Biochemist: The target is a minor tail protein, possibly just one domain of it: MTPELIQAIGGAFGVGLAGWQALTSRKVRDLETRLQAVEKERNEFRTKLRAAVRHIREWMGWATHHVPGTPAPALPDELLDEV

The starting design is a 74-residue minibinder: SKLEREAAEDKANLALLQTEVKNAKVVYKKLKASGKNEFAAQVKSWIKTFQSAIVTQKRNIKKLEDEIEDVANL

Folding the sequences together gives this model.
């Protein structure tokens, strides 16, 4: 799970930067729609990165102070579709 | 200026990753010292993944900075 999460984060960074192309007038409207989608993808990636960092911090605190019978922190909702 | 804002955000995220690697290394040592080897191995795996993400993020920031420079020179 964790390696696949970080791999997905790395891929999203690369995709987010690649969306610009030279234009015709019909392509201008289509490109504007794709640029908005790329911005949304960058924002979603940023949200998932922060959620991953927060989860890992909580997990490390739990593991450092582990008391038998206490459950590990649950995977945050933002990351459920990355499994 | 939108590209410049995006570059600044990517640099802030790079700094976050670098800070988390430093923190995770400290936690790794604490878990090893406490005999929690399985937990320590998981933290070591996350450190490797974050270091790879740092390399990728640096490359993407450079690409974005090069594009900003190219636009400024038109």
């Amino acid at each position: 799970m964790t390696p696949e999460l970080i791999q997905a984060i790395g891929g999203a960074f690369g995709v987010g930067l690649a969306g610009w192309q030279a234009l015709t007038s019909r392509k201008v409207r289509d490109l504007e729609t794709r640029l908005q989608a790329v911005e949304k993808e960058r924002n979603e990636f940023r949200t998932k990165l922060r959620a991953a960092v927060r989860h890992i911090r909580e997990w490390m605190g739990w593991a450092t102070h582990h008391v038998p019978g206490t459950p590990a922190p649950a995977l945050p909702d933002e990351l459920l579709d990355e499994v | 200026s939108k590209l410049e804002r995006e570059a600044a955000e990517d640099k802030a995220n790079l700094a976050l990753l670098q800070t988390e690697v430093k923190n995770a290394k400290v936690v790794y040592k604490k878990l090893k010292a406490s005999g929690k080897n399985e937990f320590a191995a998981q933290v070591k795996s996350w450190i490797k993944t974050f270091q790879s993400a740092i390399v990728t993020q640096k490359r993407n920031i450079k690409k974005l900075e090069d594009e900003i420079e190219d636009v400024a020179n038109l």

Where do they meet?

Structural biologist: Every structure and binding outcome here comes from a computer prediction, with nothing measured at the bench. The binder lays its two helices along a helical stretch of the target. That stretch runs from the charged E39, R42 and R46, past L49, V53, I56 and R57, to a largely hydrophobic patch around W59, M60, W62 and A63. Each trial is compared with the parent sequence, the best design up to that point.

Biochemist: What happens with E20→N in the binder's first helix and T49→R in its second?

Structural biologist: The pair ranks worse. E20 lies against target V53 and forms a salt bridge with R57, while binder T49 has no lasting partner. The variant cannot be placed reliably. A shorter, uncharged asparagine may serve V53 and R57 poorly, but either mutation could be responsible.

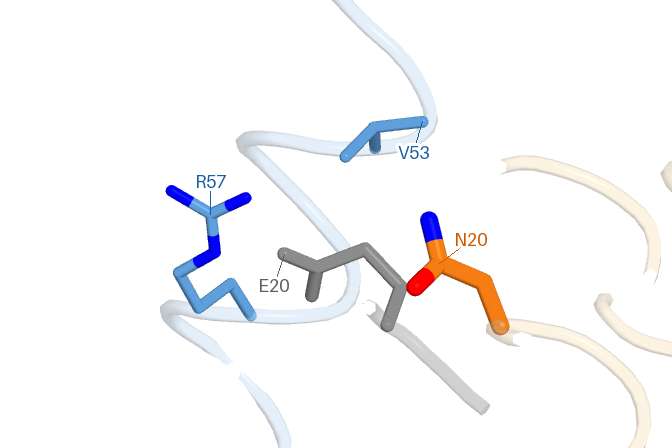
Binder E20→N, with the old side chain gray, the new one orange, and target V53 and R57 blue. Dashes in these pictures mark polar contacts in a single prediction; the description keeps to bonds found in a majority of the models.

Biochemist: And E20→A together with K36→H, in the binder's loop?

Structural biologist: That is expected to reduce affinity. Alanine removes the charge facing target R57, and histidine replaces a lysine that hydrogen-bonds to the target backbone at A63 and T64. The new arrangement is uncertain, and this trial cannot separate the effects.

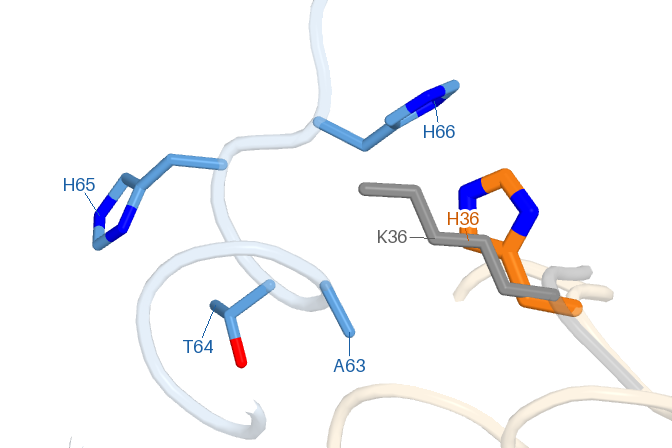
K36→H, overlaid on the parent's pose, near target A63, T64, H65 and H66.

Biochemist: What about E9→D in the first helix, with K36→D?

Structural biologist: The combination is computed to be unfavorable. E9 pairs with target R46, and aspartate has less reach. At binder position 36, it cannot donate lysine's hydrogen bonds. Both explanations are inferences, since no dependable pose emerges.

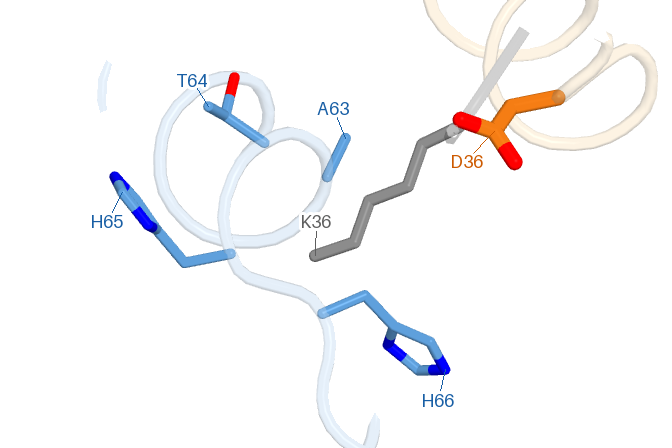
K36→D beside target A63, T64, H65 and H66.

Biochemist: How does F39→L fare, in the second helix?

Structural biologist: It ranks about the same, so the parent sequence stays. F39 nestles among target W59, W62, A63 and H66. Leucine preserves the hydrophobic character, which may suffice, though its placement is too uncertain to tell.

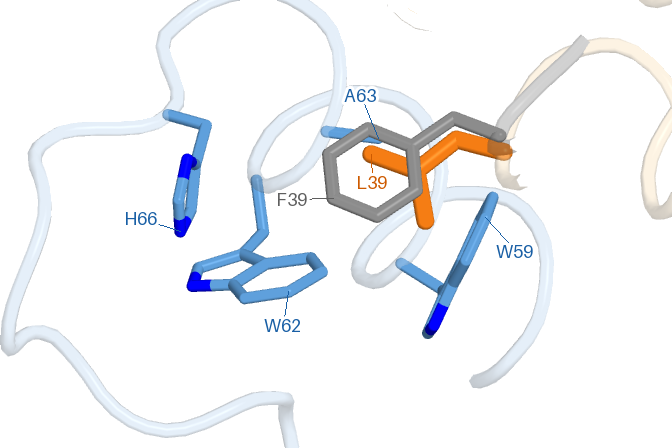
F39→L, overlaid on the parent's pose, with target W59, W62, A63 and H66.

Biochemist: And A72→E, near the binder's C-terminus?

Structural biologist: It is predicted to be harmless, but is not kept. Neither residue engages the target steadily. The binder shifts, bringing its D10, L17 and V43 against target R42, L49 and W59 respectively, while its L16 leaves V53.

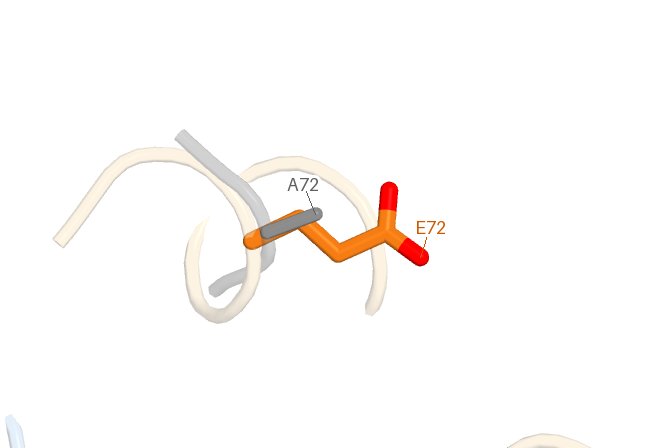
A72→E, with the old binder overlaid on the new pose and no target residue close enough to draw.

Biochemist: What does reversing a charge with E20→R do?

Structural biologist: Predicted affinity hardly changes, and E20 stays. Arginine trades the salt bridge for a like charge near target R57, yet still leans on V53, in a different pose. Its long side chain or the rearrangement may compensate.

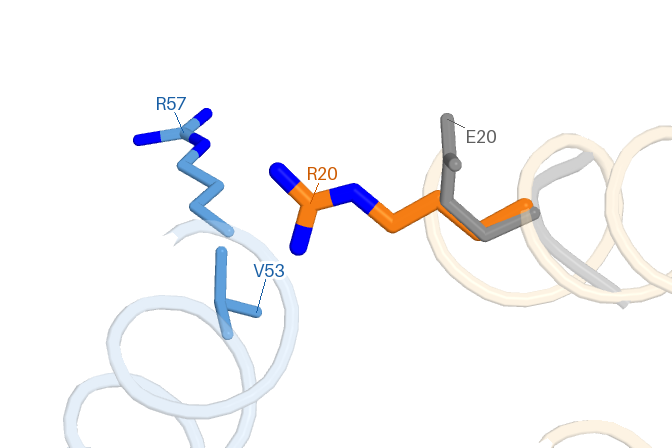
E20→R near target V53 and R57, with the old binder overlaid on the new pose.

Biochemist: What about L31→S, late in the first helix?

Structural biologist: This variant is expected to be a weaker binder. L31 covers target A63, and small, polar serine probably cannot replace that hydrophobic contact. The prediction offers no trustworthy position for it.

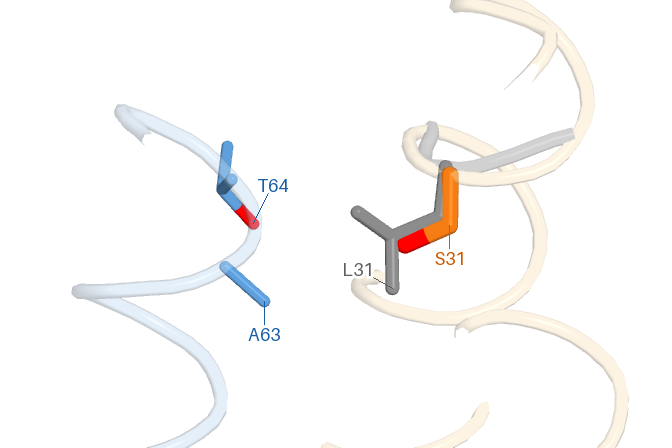
L31→S, overlaid on the parent's pose, beside target A63 and T64.

Biochemist: And E20→A alone?

Structural biologist: It ranks worse, with no clear binding arrangement. Alanine lacks both the charge that pairs with target R57 and the length that reaches V53. Since arginine is tolerated, losing the salt bridge seems insufficient as an explanation, and reach may matter too.

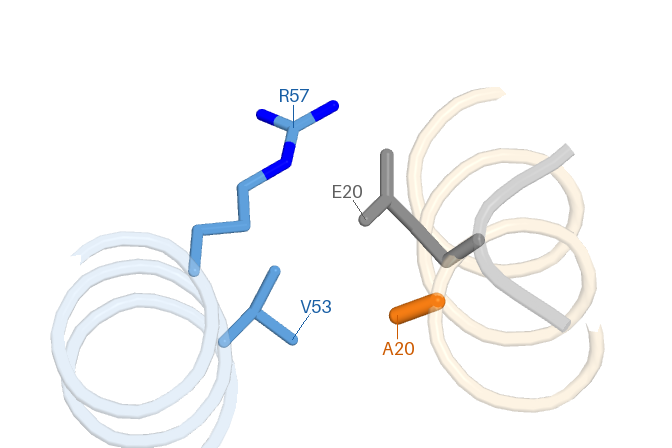
E20→A with target V53 and R57.

Biochemist: What comes of W46→F, in the second helix?

Structural biologist: It ranks far better and becomes the parent sequence. Both rings rest against target I56 and W59, but the binder shifts. Its D10, L17 and V43 settle onto target R42, L49 and W59, while its E9, N13 and L16 part from R46, L49 and V53. The smaller ring may let the helices seat more comfortably. However, A72→E produces the same new contacts without benefit, so those alone don't explain the large gain.

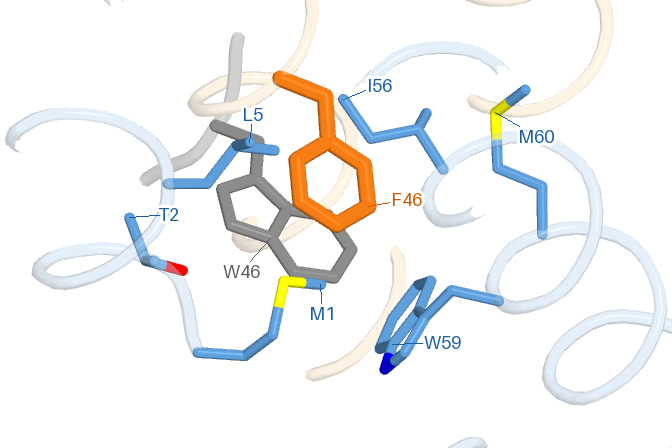
W46→F among target residues including I56, W59 and M60.

Biochemist: And F50→Y, one turn along?

Structural biologist: That is expected to enhance affinity, and it is carried forward with F46. Tyrosine meets target V53 and I56 just as phenylalanine does. The ring still suits these aliphatic neighbors, but the contacts leave the hydroxyl's contribution unexplained.

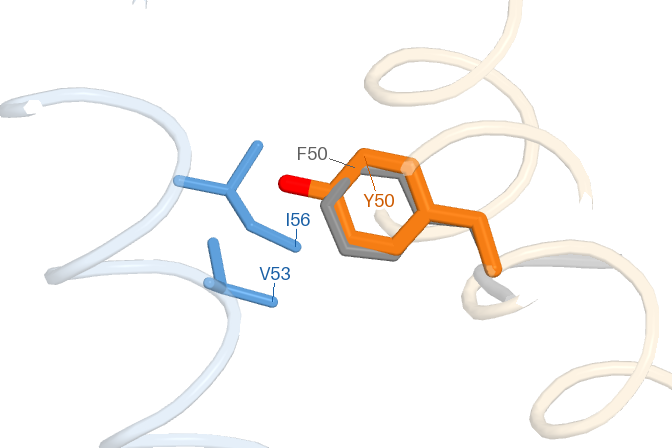
F50→Y beside target V53 and I56.

Biochemist: What about V71→A, toward the end of that helix?

Structural biologist: It is computed to be neutral and is not adopted. Valine touches target L31, whereas alanine only grazes it, suggesting that this peripheral contact contributes little.

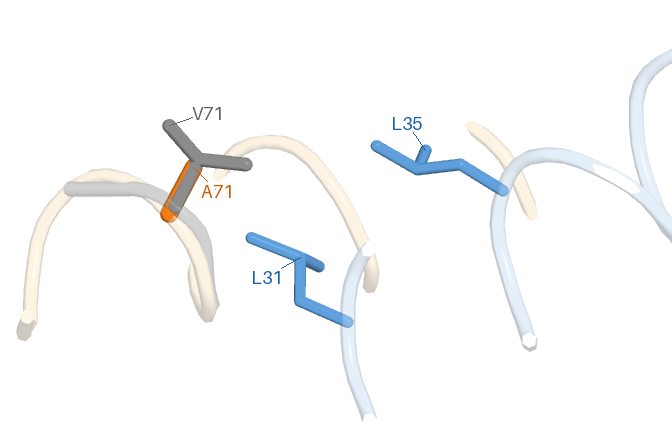
V71→A near target L31 and L35.

Biochemist: How do E20→Q and F39→M do together?

Structural biologist: They are predicted to be harmful. Q20 loses glutamate's hold on target V53 and R57. M39 retains target W59 and A63 but gives up W62 and H66. As the pose shifts, binder A24 leaves target M60, and binder L31 and K36 disengage from A63. That end of the interface appears to loosen, though neither mutation can be singled out.

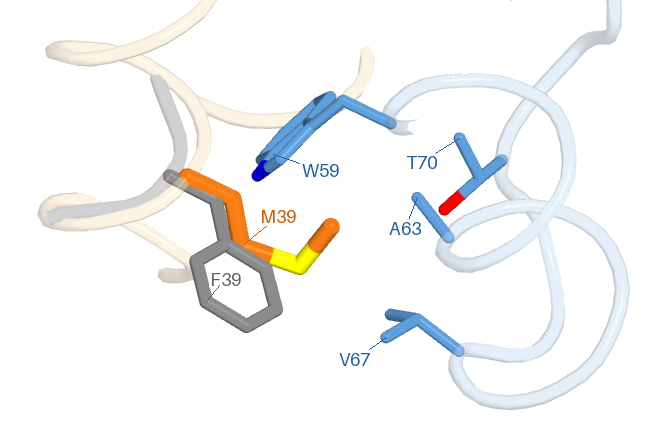
F39→M near target W59, A63, V67 and T70, with the old binder overlaid on the new pose.

Biochemist: And F39→Y?

Structural biologist: The ranking is essentially unchanged, so F39 remains. Tyrosine keeps target W59, W62 and A63 while losing H66. An aromatic ring seems to fit this patch, with the histidine contact dispensable.

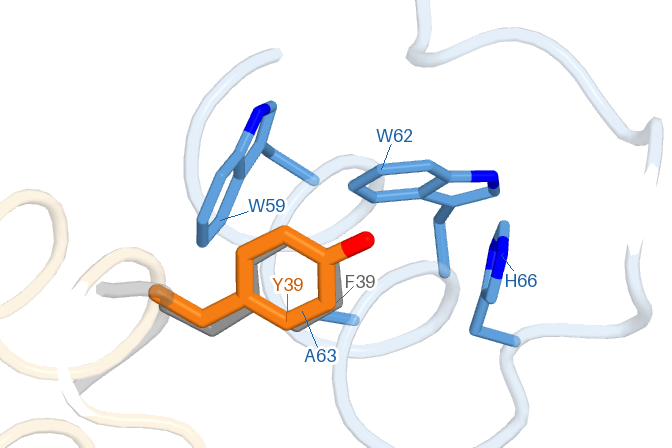
F39→Y with target W59, W62, A63 and H66.

Biochemist: What does D10→N do, in the first helix?

Structural biologist: It is expected to reduce affinity. D10 sits against target R42 and forms a salt bridge with it, whereas asparagine finds no steady partner. The two are similar in size, so charge is the likely difference. The binder also moves: its E9, N13 and L16 recover their starting contacts, but its L3 and A53 lose target L35 and F45.

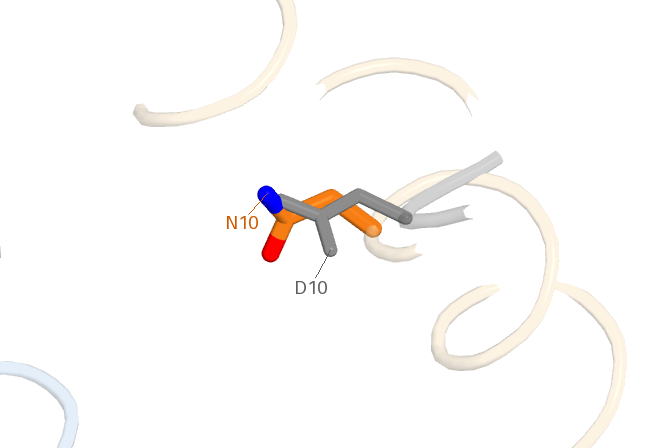
D10→N, with the old binder overlaid on the new pose and no target residue near enough to show.

Biochemist: What about N60→I and E67→L, both in the second helix?

Structural biologist: Together they are computed to be favorable, and both enter the parent sequence. N60 only brushes target F45, while isoleucine fits against E41, R42 and F45. L67 gives up glutamate's salt bridge with target R34, but stays against R34 and L35 and adds V38. Elsewhere, binder D10 and R59 gain salt bridges with target R46 and E41, and binder K36 loses its hydrogen bond to A63. Better hydrophobic coverage, including the carbon stems of charged residues, plausibly outweighs the losses. The credit belongs to the pair.

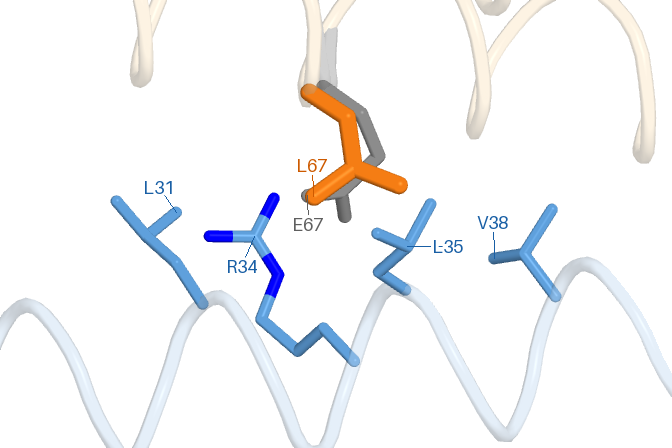
E67→L among target L31, R34, L35 and V38.

Biochemist: And A24→H, in the first helix?

Structural biologist: It ranks level with the parent sequence and is not retained. Alanine touches target M60, while histidine meets P73. Binder L16 picks up target P76 and L79, and binder L17 also reaches L79. Meanwhile, binder L31 and F39 lose target A63, and F39 loses H66. The exchanges may roughly cancel.

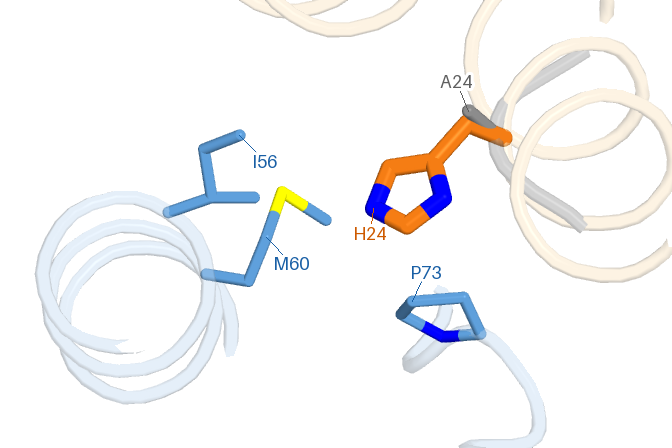
A24→H with target I56, M60 and P73, the old binder overlaid on the new pose.

Biochemist: What happens with E6→H, early in the first helix, plus I60→R?

Structural biologist: That variant is expected to be a far weaker binder. E6 forms a salt bridge with target R42, though it lies near the like-charged E39. Histidine stays against R42 and hydrogen-bonds to it instead. R60 replaces isoleucine's fit against target E41, R42 and F45 with a salt bridge to E41. Binder K2, N13 and K36 gain contacts, but D10 loses its close fit with target R42 and its bridge to R46, and binder Y50 leaves V53. The new polar links may be poor compensation for lost packing, although neither mutation is tested alone.

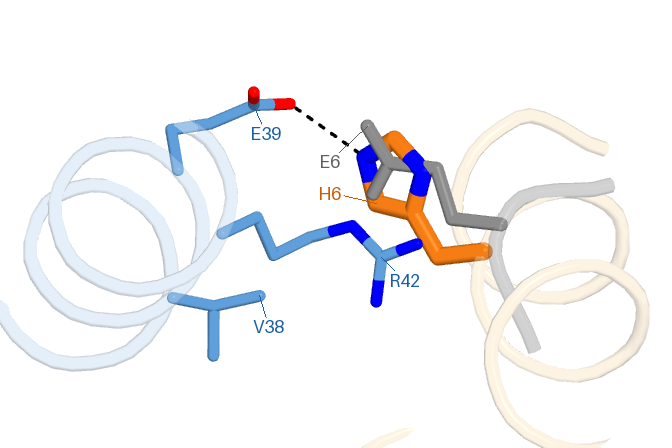
E6→H beside target V38, E39 and R42.

Biochemist: Which design comes out best overall?

Structural biologist: The one carrying W46→F, F50→Y, N60→I and E67→L, which ranks far better than the start and has a confidently predicted interface: SKLEREAAEDKANLALLQTEVKNAKVVYKKLKASGKNEFAAQVKSFIKTYQSAIVTQKRIIKKLEDLIEDVANL

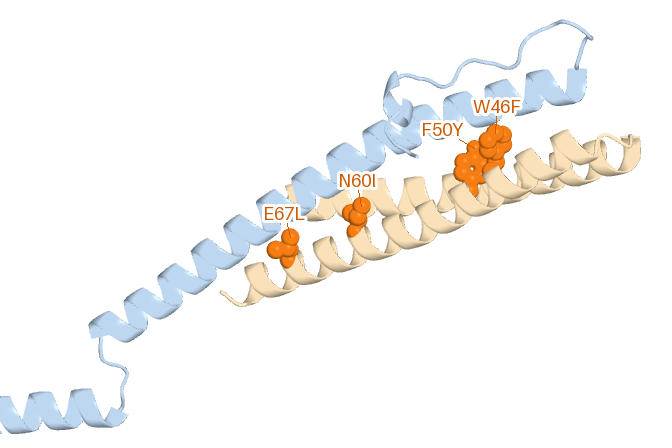
The final complex, with the target pale blue, the binder pale orange, and side chains that differ from the start as orange spheres.

Biochemist: So what does this target want from a binder?

Structural biologist: The predictions favor a long hydrophobic face on the binder's second helix. Phenylalanine is much preferred to tryptophan at 46, against target I56 and W59, and tyrosine to phenylalanine at 50, against V53 and I56. Position 39, by target W59 and W62, accepts phenylalanine or tyrosine, and less certainly leucine. Binder I60 and L67, as a pair, extend that face over target F45, V38 and L35.

On the first helix, they favor a negative charge at 10 for target R42 and R46, leucine at 31 for target A63, and a long charged side chain at 20, where glutamate pairs with target R57 and arginine is tolerated in another pose.

They argue against asparagine at 10, alanine at 20 and serine at 31. The combinations to avoid include Q20 with M39 and, above all, H6 with R60, where new hydrogen bonds and salt bridges come with a loss of hydrophobic contact.